# Substitutions in a minibinder against a putative pre-16S rRNA nuclease

The target is a bacterial putative pre-16S rRNA nuclease.

Target sequence: MKILALDVGTKTIGVAVSDELGITSNGLGVIKRKDEKSDLKSLAVFIEEHGPARVVVGIPFNSDGSLGKRAENIKKFSQTLNEFFKIETVLWDESFSTVQAEQTLIGGGMGRRKRKKVVDKVAAVVILREYLDSLEN

Starting binder: SKEVAEELAAMSFDELIREGERRAELLMRVARKVRGAERFVRLGRIAKQLVEIRAAAGLEGSEDARYALRVIIAALRNMLARVEEEYRRQAAQ

This is the structural model for those sequences.
């Protein structure tokens, strides 16, 4: 089954997809967020093209396991995805973050927007790969 | 830090690949010795796969691939520092 992974940020959504066997993980792109209706339309393009059976959504739990405001918003967005697309939606703890890694780097000629797109795609692939590995055990 | 950023920016593509592989292997080795760090073993394996995919694809000229490698290496360095601190804490008990 194909699985779609989302890294849901405040301004962007990173998107990755698996193959049918869950062997490969490919970063598909980054959605620029506007509003819920627009975001759903943008996601629908990926969902129609790839036909995923499941959507995994990264969620940043606090160190004590509780949900902060950002995590609560992601949880609500995940419920909207499930209701709108009728696809099984799973929350996945993303306590690891590439955001801290990016903060220590210089751009090397790339603009901030392009750097963000690279980071968001890497993050979505990591979420997807970690989720797929959890299914094997 | 600016020093880490400058070091990584100065690396060739082949150097970035080797550094990514080295850091991933080191993270996995240290994490296996730390109680409760099993997730970092998995993350190290995933990071190594992401590095090797880029090596196999021959993306030497890709600015996006080079930046992605630097992000992966920086993330590995951060994770390794956290796991090493925990290793030392557990060893002192």

Every structure and outcome here is predicted, and none comes from a measurement.

## Methionine in place of Ile46

How does an unbranched side chain fare here in the binder's third helix?

Prediction: The candidate is predicted to bind far worse than the start. Ile46 rests against target Arg129 and Glu130, whereas methionine yields no reliable complex, suggesting that the site suits a compact, branched shape. Only improvements carry forward, so the start remains the running best.

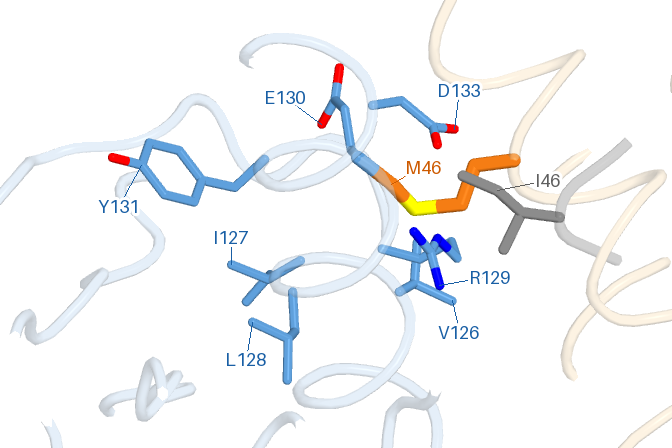
Methionine (orange) in place of Ile46 (gray), with target residues including Arg129 and Glu130 in blue. Each close-up shows one of several predicted models, with close polar atoms joined by dashes; the text counts only contacts that most of the models share.

## Tyrosine in place of Ala5

What does an aromatic ring do in the binder's first helix?

Prediction: Predicted affinity decreases sharply. Ala5 fits against target Leu105 and Ile106, where a helix gives way to a loop. With tyrosine the binder cannot be placed confidently, perhaps because the ring lacks room.

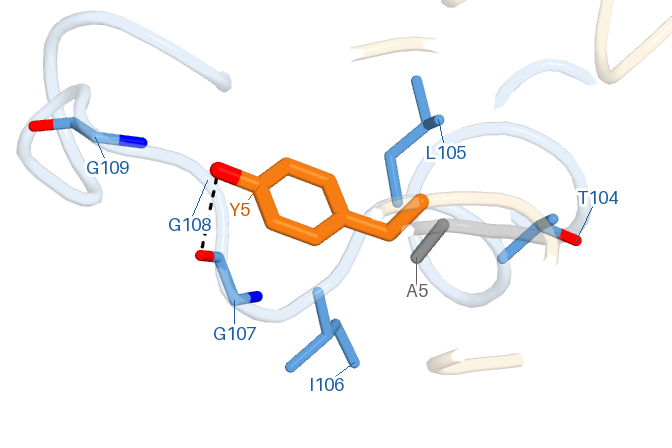
Tyrosine in place of Ala5, with target Leu105 and Ile106.

## Alanine in place of Ile72

What follows from trimming this side chain in the binder's fourth helix?

Prediction: This candidate is predicted to bind far worse, with no dependable pose. Ile72 only grazes target Val122, so its contacts explain little. It may instead support the binder's own fold.

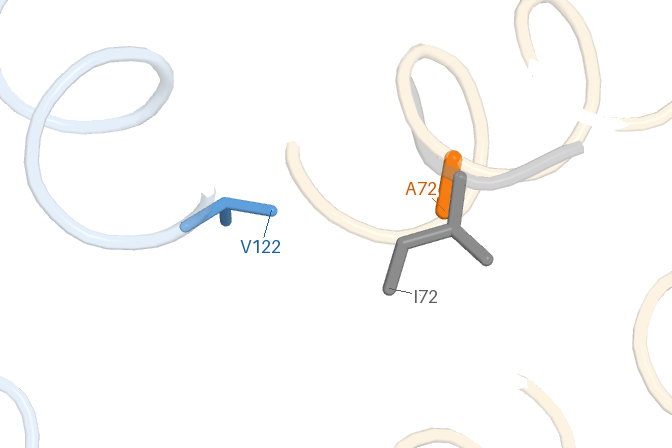
Alanine in place of Ile72, overlaid on the earlier pose, with target Val122.

## Leucine in place of Arg39, aspartate in place of Gln49

How does a more negative third helix affect the binder?

Prediction: Predicted affinity decreases greatly. Arg39 hydrogen-bonds to target Ser95 and the Asp93 backbone and forms a salt bridge with Glu130, while binder Gln49 just brushes target Arg129. The candidate has no convincing bound arrangement. Leucine's side chain cannot make those polar bonds, although either substitution could contribute.

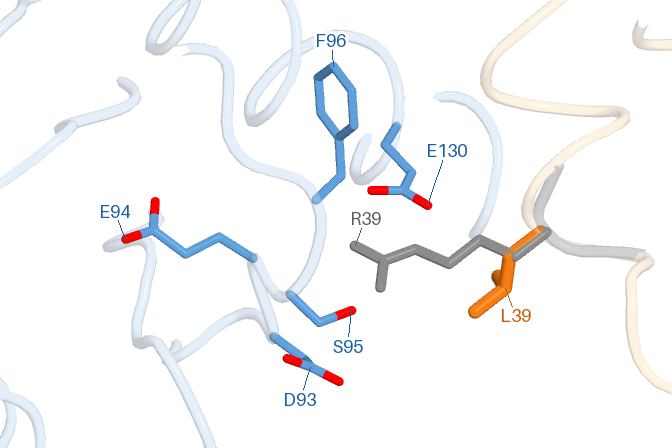
Leucine in place of Arg39, overlaid on the earlier pose, with target Asp93, Ser95 and Glu130.

## Phenylalanine in place of Val71

What does extra bulk do here in the binder's fourth helix?

Prediction: The candidate is predicted to bind better and becomes the running best. Valine touches target Thr98 and Leu105, while phenylalanine reaches Thr98, Ala101, Val119 and Val122, probably filling a largely nonpolar space between helices. Elsewhere, binder Val4 and Ala74 meet target Thr104, and binder Arg70 hydrogen-bonds to the target's Gly108 backbone, though contacts with target Ile106 and Lys114 lapse.

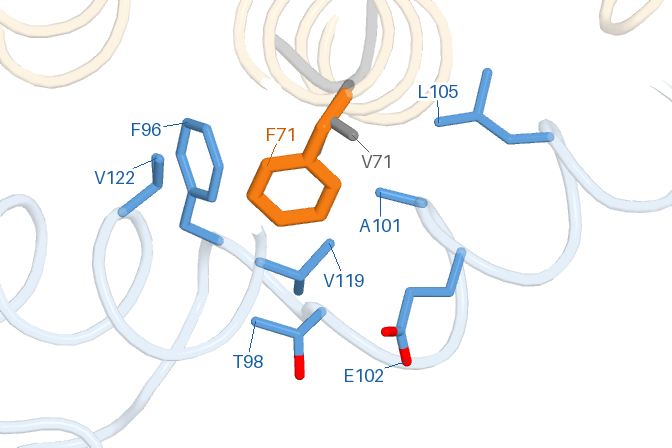
Phenylalanine in place of Val71, with target Thr98, Ala101, Val119 and Val122.

## Alanine in place of Leu43, asparagine in place of Phe71

What happens when side chains shrink on the binder's third and fourth helices?

Prediction: Predicted affinity decreases steeply, and no trustworthy complex emerges. In the running best, Leu43 leans on target Glu130 and Phe71 spans the patch around target Val119. Polar asparagine probably suits that patch poorly, but its effect cannot be separated from alanine's.

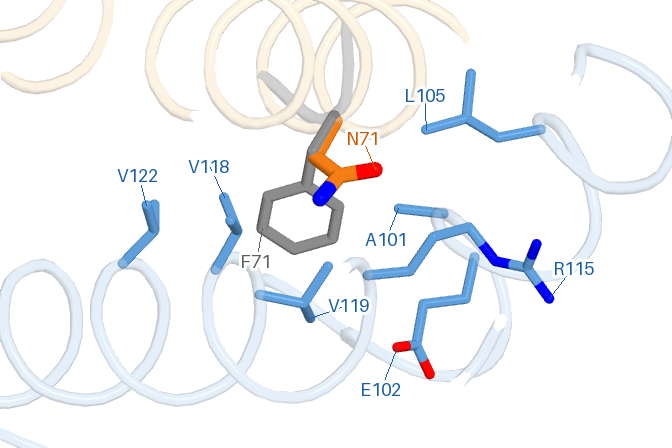
Asparagine in place of Phe71, overlaid on the earlier pose, with target Ala101, Val119 and Val122.

## Phenylalanine in place of Tyr67

Does this hydroxyl on the binder's fourth helix matter?

Prediction: Predicted affinity is about the same. Both rings lie against target Leu105, Met110, Arg115, Val118 and Val119, so the hydroxyl appears dispensable. Tyrosine stays.

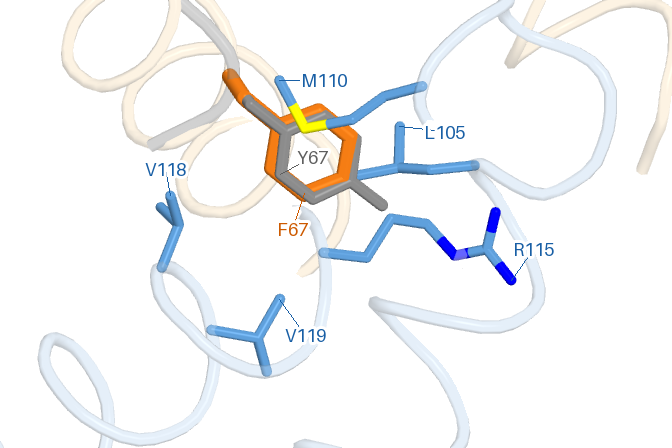
Phenylalanine in place of Tyr67, with target Leu105, Met110 and Arg115.

## Glutamate in place of Ala9, lysine in place of Arg39

How do these substitutions in the binder's first and third helices combine?

Prediction: The pair is predicted to bind worse. Ala9 sits against target Gly108, whereas glutamate only skims Gly109. Lysine keeps arginine's salt bridge to target Asp93 and hydrogen bond to Ser95, but loses Glu130 and the Asp93 backbone. Its single amino group may serve fewer partners, though neither substitution is tested alone.

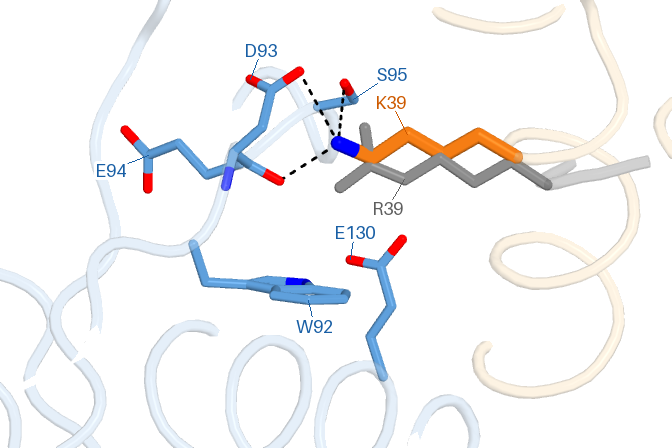
Lysine in place of Arg39, with target Asp93, Ser95 and Glu130.

## Methionine in place of Arg70

What if the binder's fourth helix gives up this positive charge?

Prediction: The candidate is predicted to bind about as well. Methionine preserves the contact with target Leu105 but drops the hydrogen bond to the Gly108 backbone, which seems to contribute little.

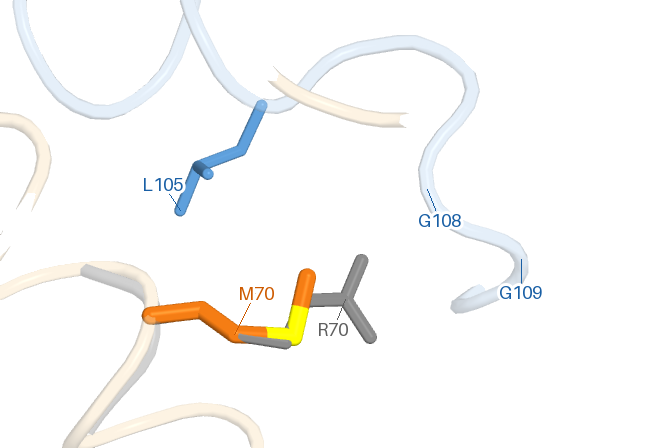
Methionine in place of Arg70, with target Leu105 and Gly108.

## Leucine in place of Glu63

How does a nonpolar residue fare early in the binder's fourth helix?

Prediction: Predicted affinity hardly changes. Glutamate makes only glancing contact with target Met110, and leucine finds no lasting partner, so there is probably little extra burial.

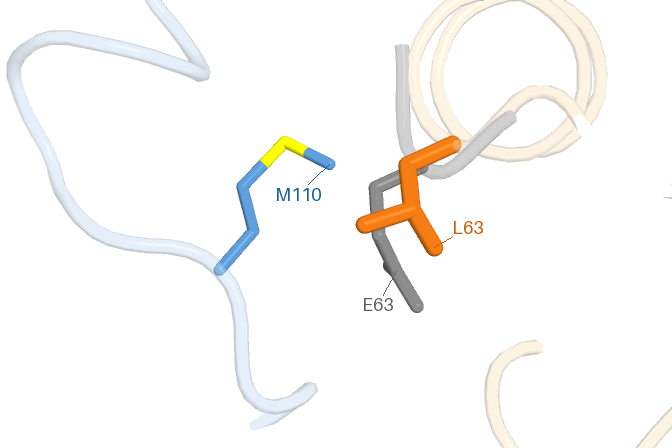
Leucine in place of Glu63, with target Met110.

## Asparagine in place of Arg39

What does a short, neutral amide do here in the binder's third helix?

Prediction: With asparagine, the design is predicted to bind far worse. The hydrogen bond to target Ser95 survives, but the salt bridges to Asp93 and Glu130 and the bond to the Asp93 backbone disappear. This acidic site appears to need arginine's charge and reach, consistent with the leucine and lysine candidates.

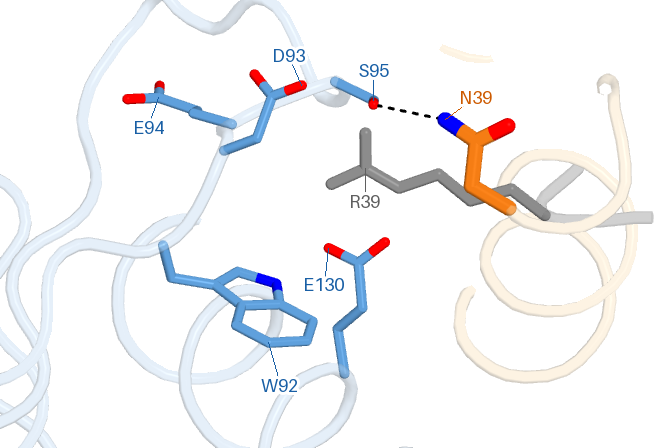
Asparagine in place of Arg39, with target Asp93, Ser95 and Glu130.

## Proline in place of Tyr67

How does the binder respond to proline in its fourth helix?

Prediction: A large decrease in predicted affinity follows. Tyrosine covers the surface around target Met110 and Val118, while the proline candidate has no reliable placement. Lacking a backbone amide hydrogen, proline may distort the helix that also carries binder Phe71.

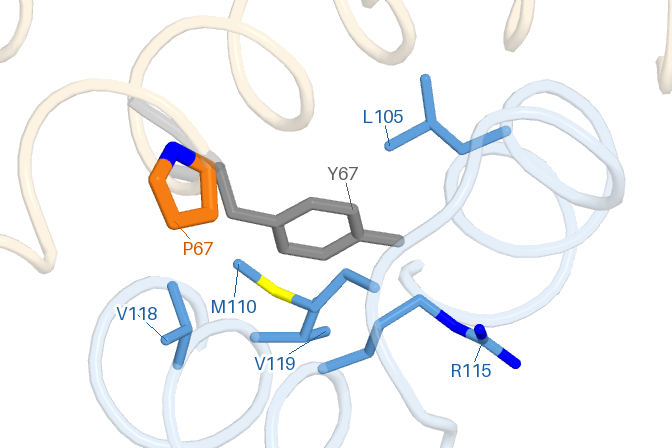
Proline in place of Tyr67, overlaid on the earlier pose, with target Met110 and Val118.

## Glutamate in place of Ile53

What does a negative charge do at this point on the binder's third helix?

Prediction: Predicted affinity increases, and Glu53 joins Phe71 in the running best. Isoleucine has no consistent target partner, whereas glutamate forms a salt bridge with target Arg129. Binder Arg42 also pairs with target Glu130. Better charge matching along this target helix plausibly explains the gain.

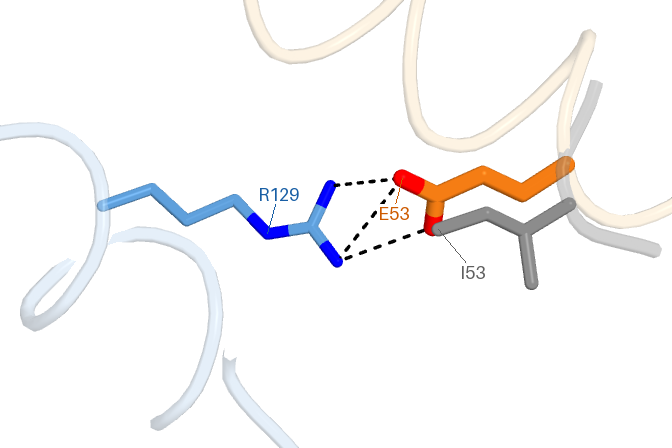
Glutamate in place of Ile53, with target Arg129.

## Glutamate in place of Leu26, methionine in place of Ala75

What comes of changing the binder's second and fourth helices together?

Prediction: This candidate is predicted to bind better, and both substitutions carry forward. Ala75 scarcely reaches target Ala101, but methionine settles against Ser97 and Ala101. Binder Asn78 gains contact with target Gln100, while binder Arg42 loses its salt bridge. Neither residue at binder position 26 steadily touches the target, so methionine's packing is the more visible explanation, although its share is not isolated.

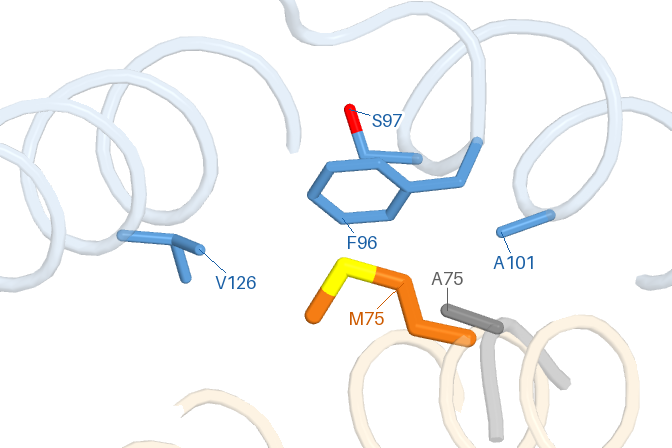
Methionine in place of Ala75, with target Ser97 and Ala101.

## Glutamate in place of Leu50, valine in place of Met75

What if the binder's third helix gains an acid and its fourth a branched residue?

Prediction: Predicted affinity decreases greatly. Like leucine, glutamate lies against target Arg129, and it adds a salt bridge. Valine loses target Ser97 and hardly meets Ala101, and binder Arg82 parts from target Phe96. Lost packing may outweigh the new charge pair, but either substitution could be responsible.

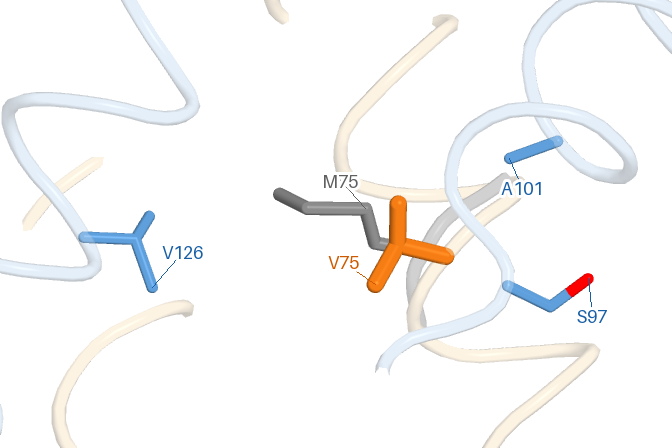
Valine in place of Met75, with target Ser97 and Ala101.

## Glutamate in place of Asp64

Does the length of this acid in the binder's fourth helix matter?

Prediction: The longer version is predicted to bind about equally well. It still touches target Val118 but loses the salt bridge to Lys114, suggesting that this pairing counts for little.

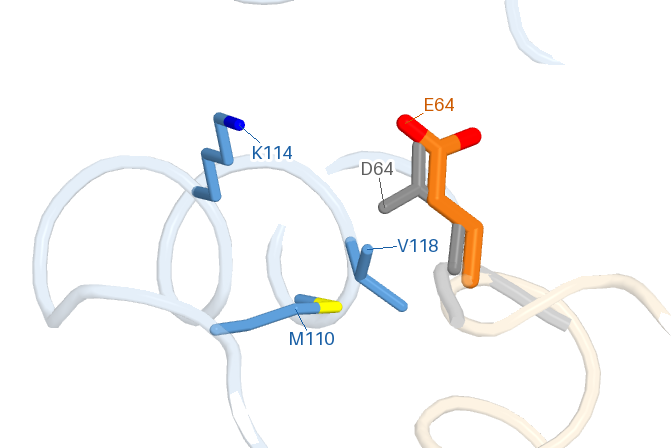
Glutamate in place of Asp64, with target Lys114 and Val118.

## Phenylalanine in place of Arg70

How does a ring compare with arginine on the binder's fourth helix?

Prediction: Predicted affinity holds roughly steady. Like methionine, phenylalanine contacts target Leu105 without bonding to Gly108. Binder Tyr67 and Ala74 lose some packing, at no evident cost.

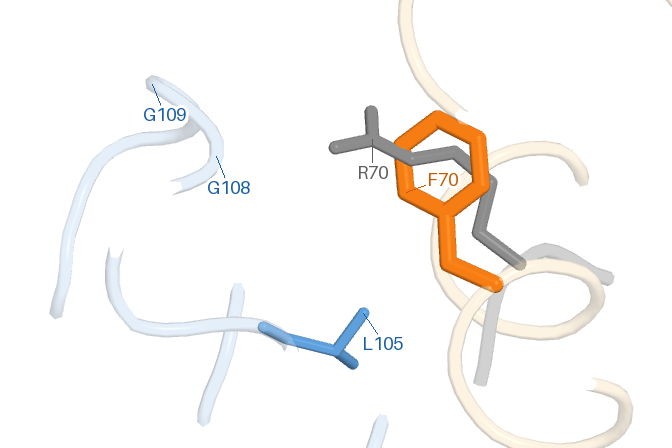
Phenylalanine in place of Arg70, with target Leu105 and Gly108.

## Glutamate in place of Tyr67

What happens when an acid replaces this ring in the binder's fourth helix?

Prediction: There is little change in predicted affinity. Glutamate keeps contact with target Met110, Arg115 and Val118 while giving up Leu105 and Val119. The ring thus seems optional, which supports a backbone explanation for proline's effect.

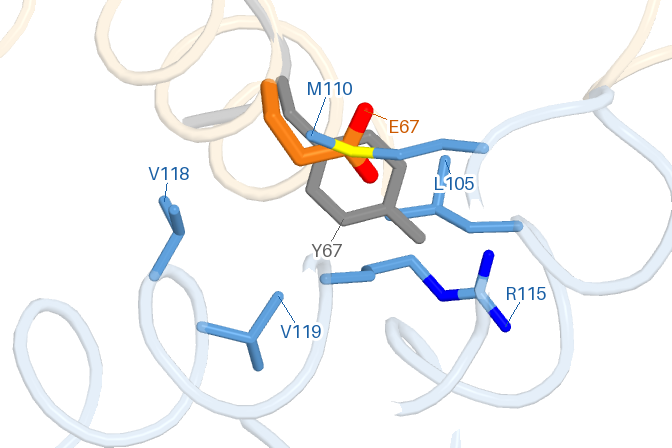
Glutamate in place of Tyr67, with target Met110, Arg115 and Val118.

## Lysine in place of Ala68

How does a long, basic side chain fare here in the binder's fourth helix?

Prediction: The candidate is predicted to bind far worse. Alanine lightly touches target Val118 and Val122, and lysine presses against both. Despite the added contact, drawing a charge out of water beside nonpolar valines is probably costly.

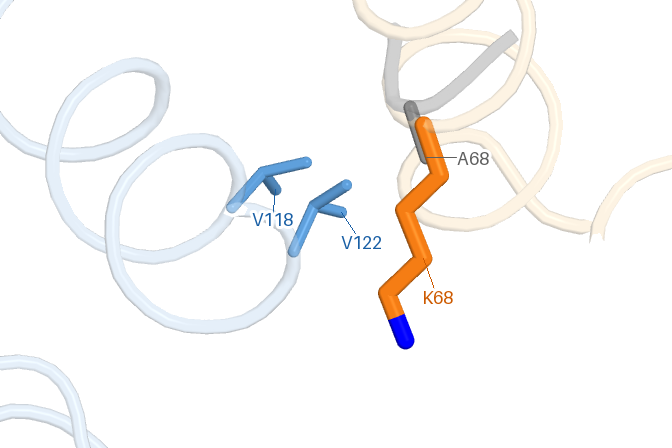
Lysine in place of Ala68, with target Val118 and Val122.

## The design with Glu26, Glu53, Phe71 and Met75

The overall best carries glutamate in place of both Leu26 and Ile53, phenylalanine in place of Val71 and methionine in place of Ala75. It is predicted to bind far better than the start.

Final binder: SKEVAEELAAMSFDELIREGERRAEELMRVARKVRGAERFVRLGRIAKQLVEERAAAGLEGSEDARYALRFIIAMLRNMLARVEEEYRRQAAQ

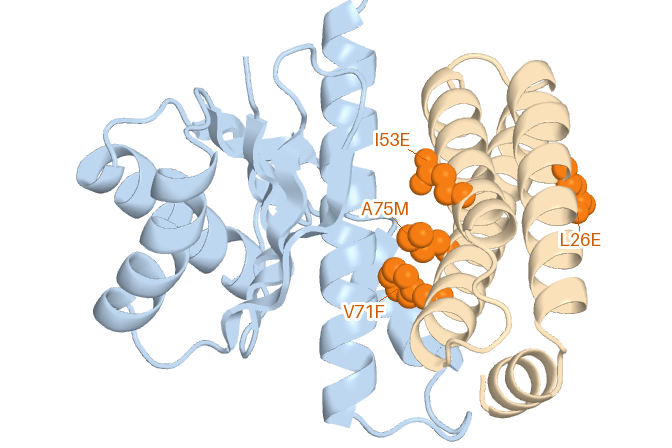
The final complex, with the target pale blue, the binder pale orange and the substituted side chains as orange spheres.

On the binder's fourth helix, the predictions favor nonpolar packing: an aromatic ring at position 71 against target Ala101, Val119 and Val122, isoleucine at 72 and, less certainly, methionine at 75. On the third helix they favor Arg39 bridging target Asp93 and Glu130, branched Ile46, and an acid at 53 facing target Arg129.

Binder positions 63, 64, 67 and 70 appear more forgiving. The predictions argue against bulk at position 5, lysine at 68, proline at 67 and a short, neutral residue at 39.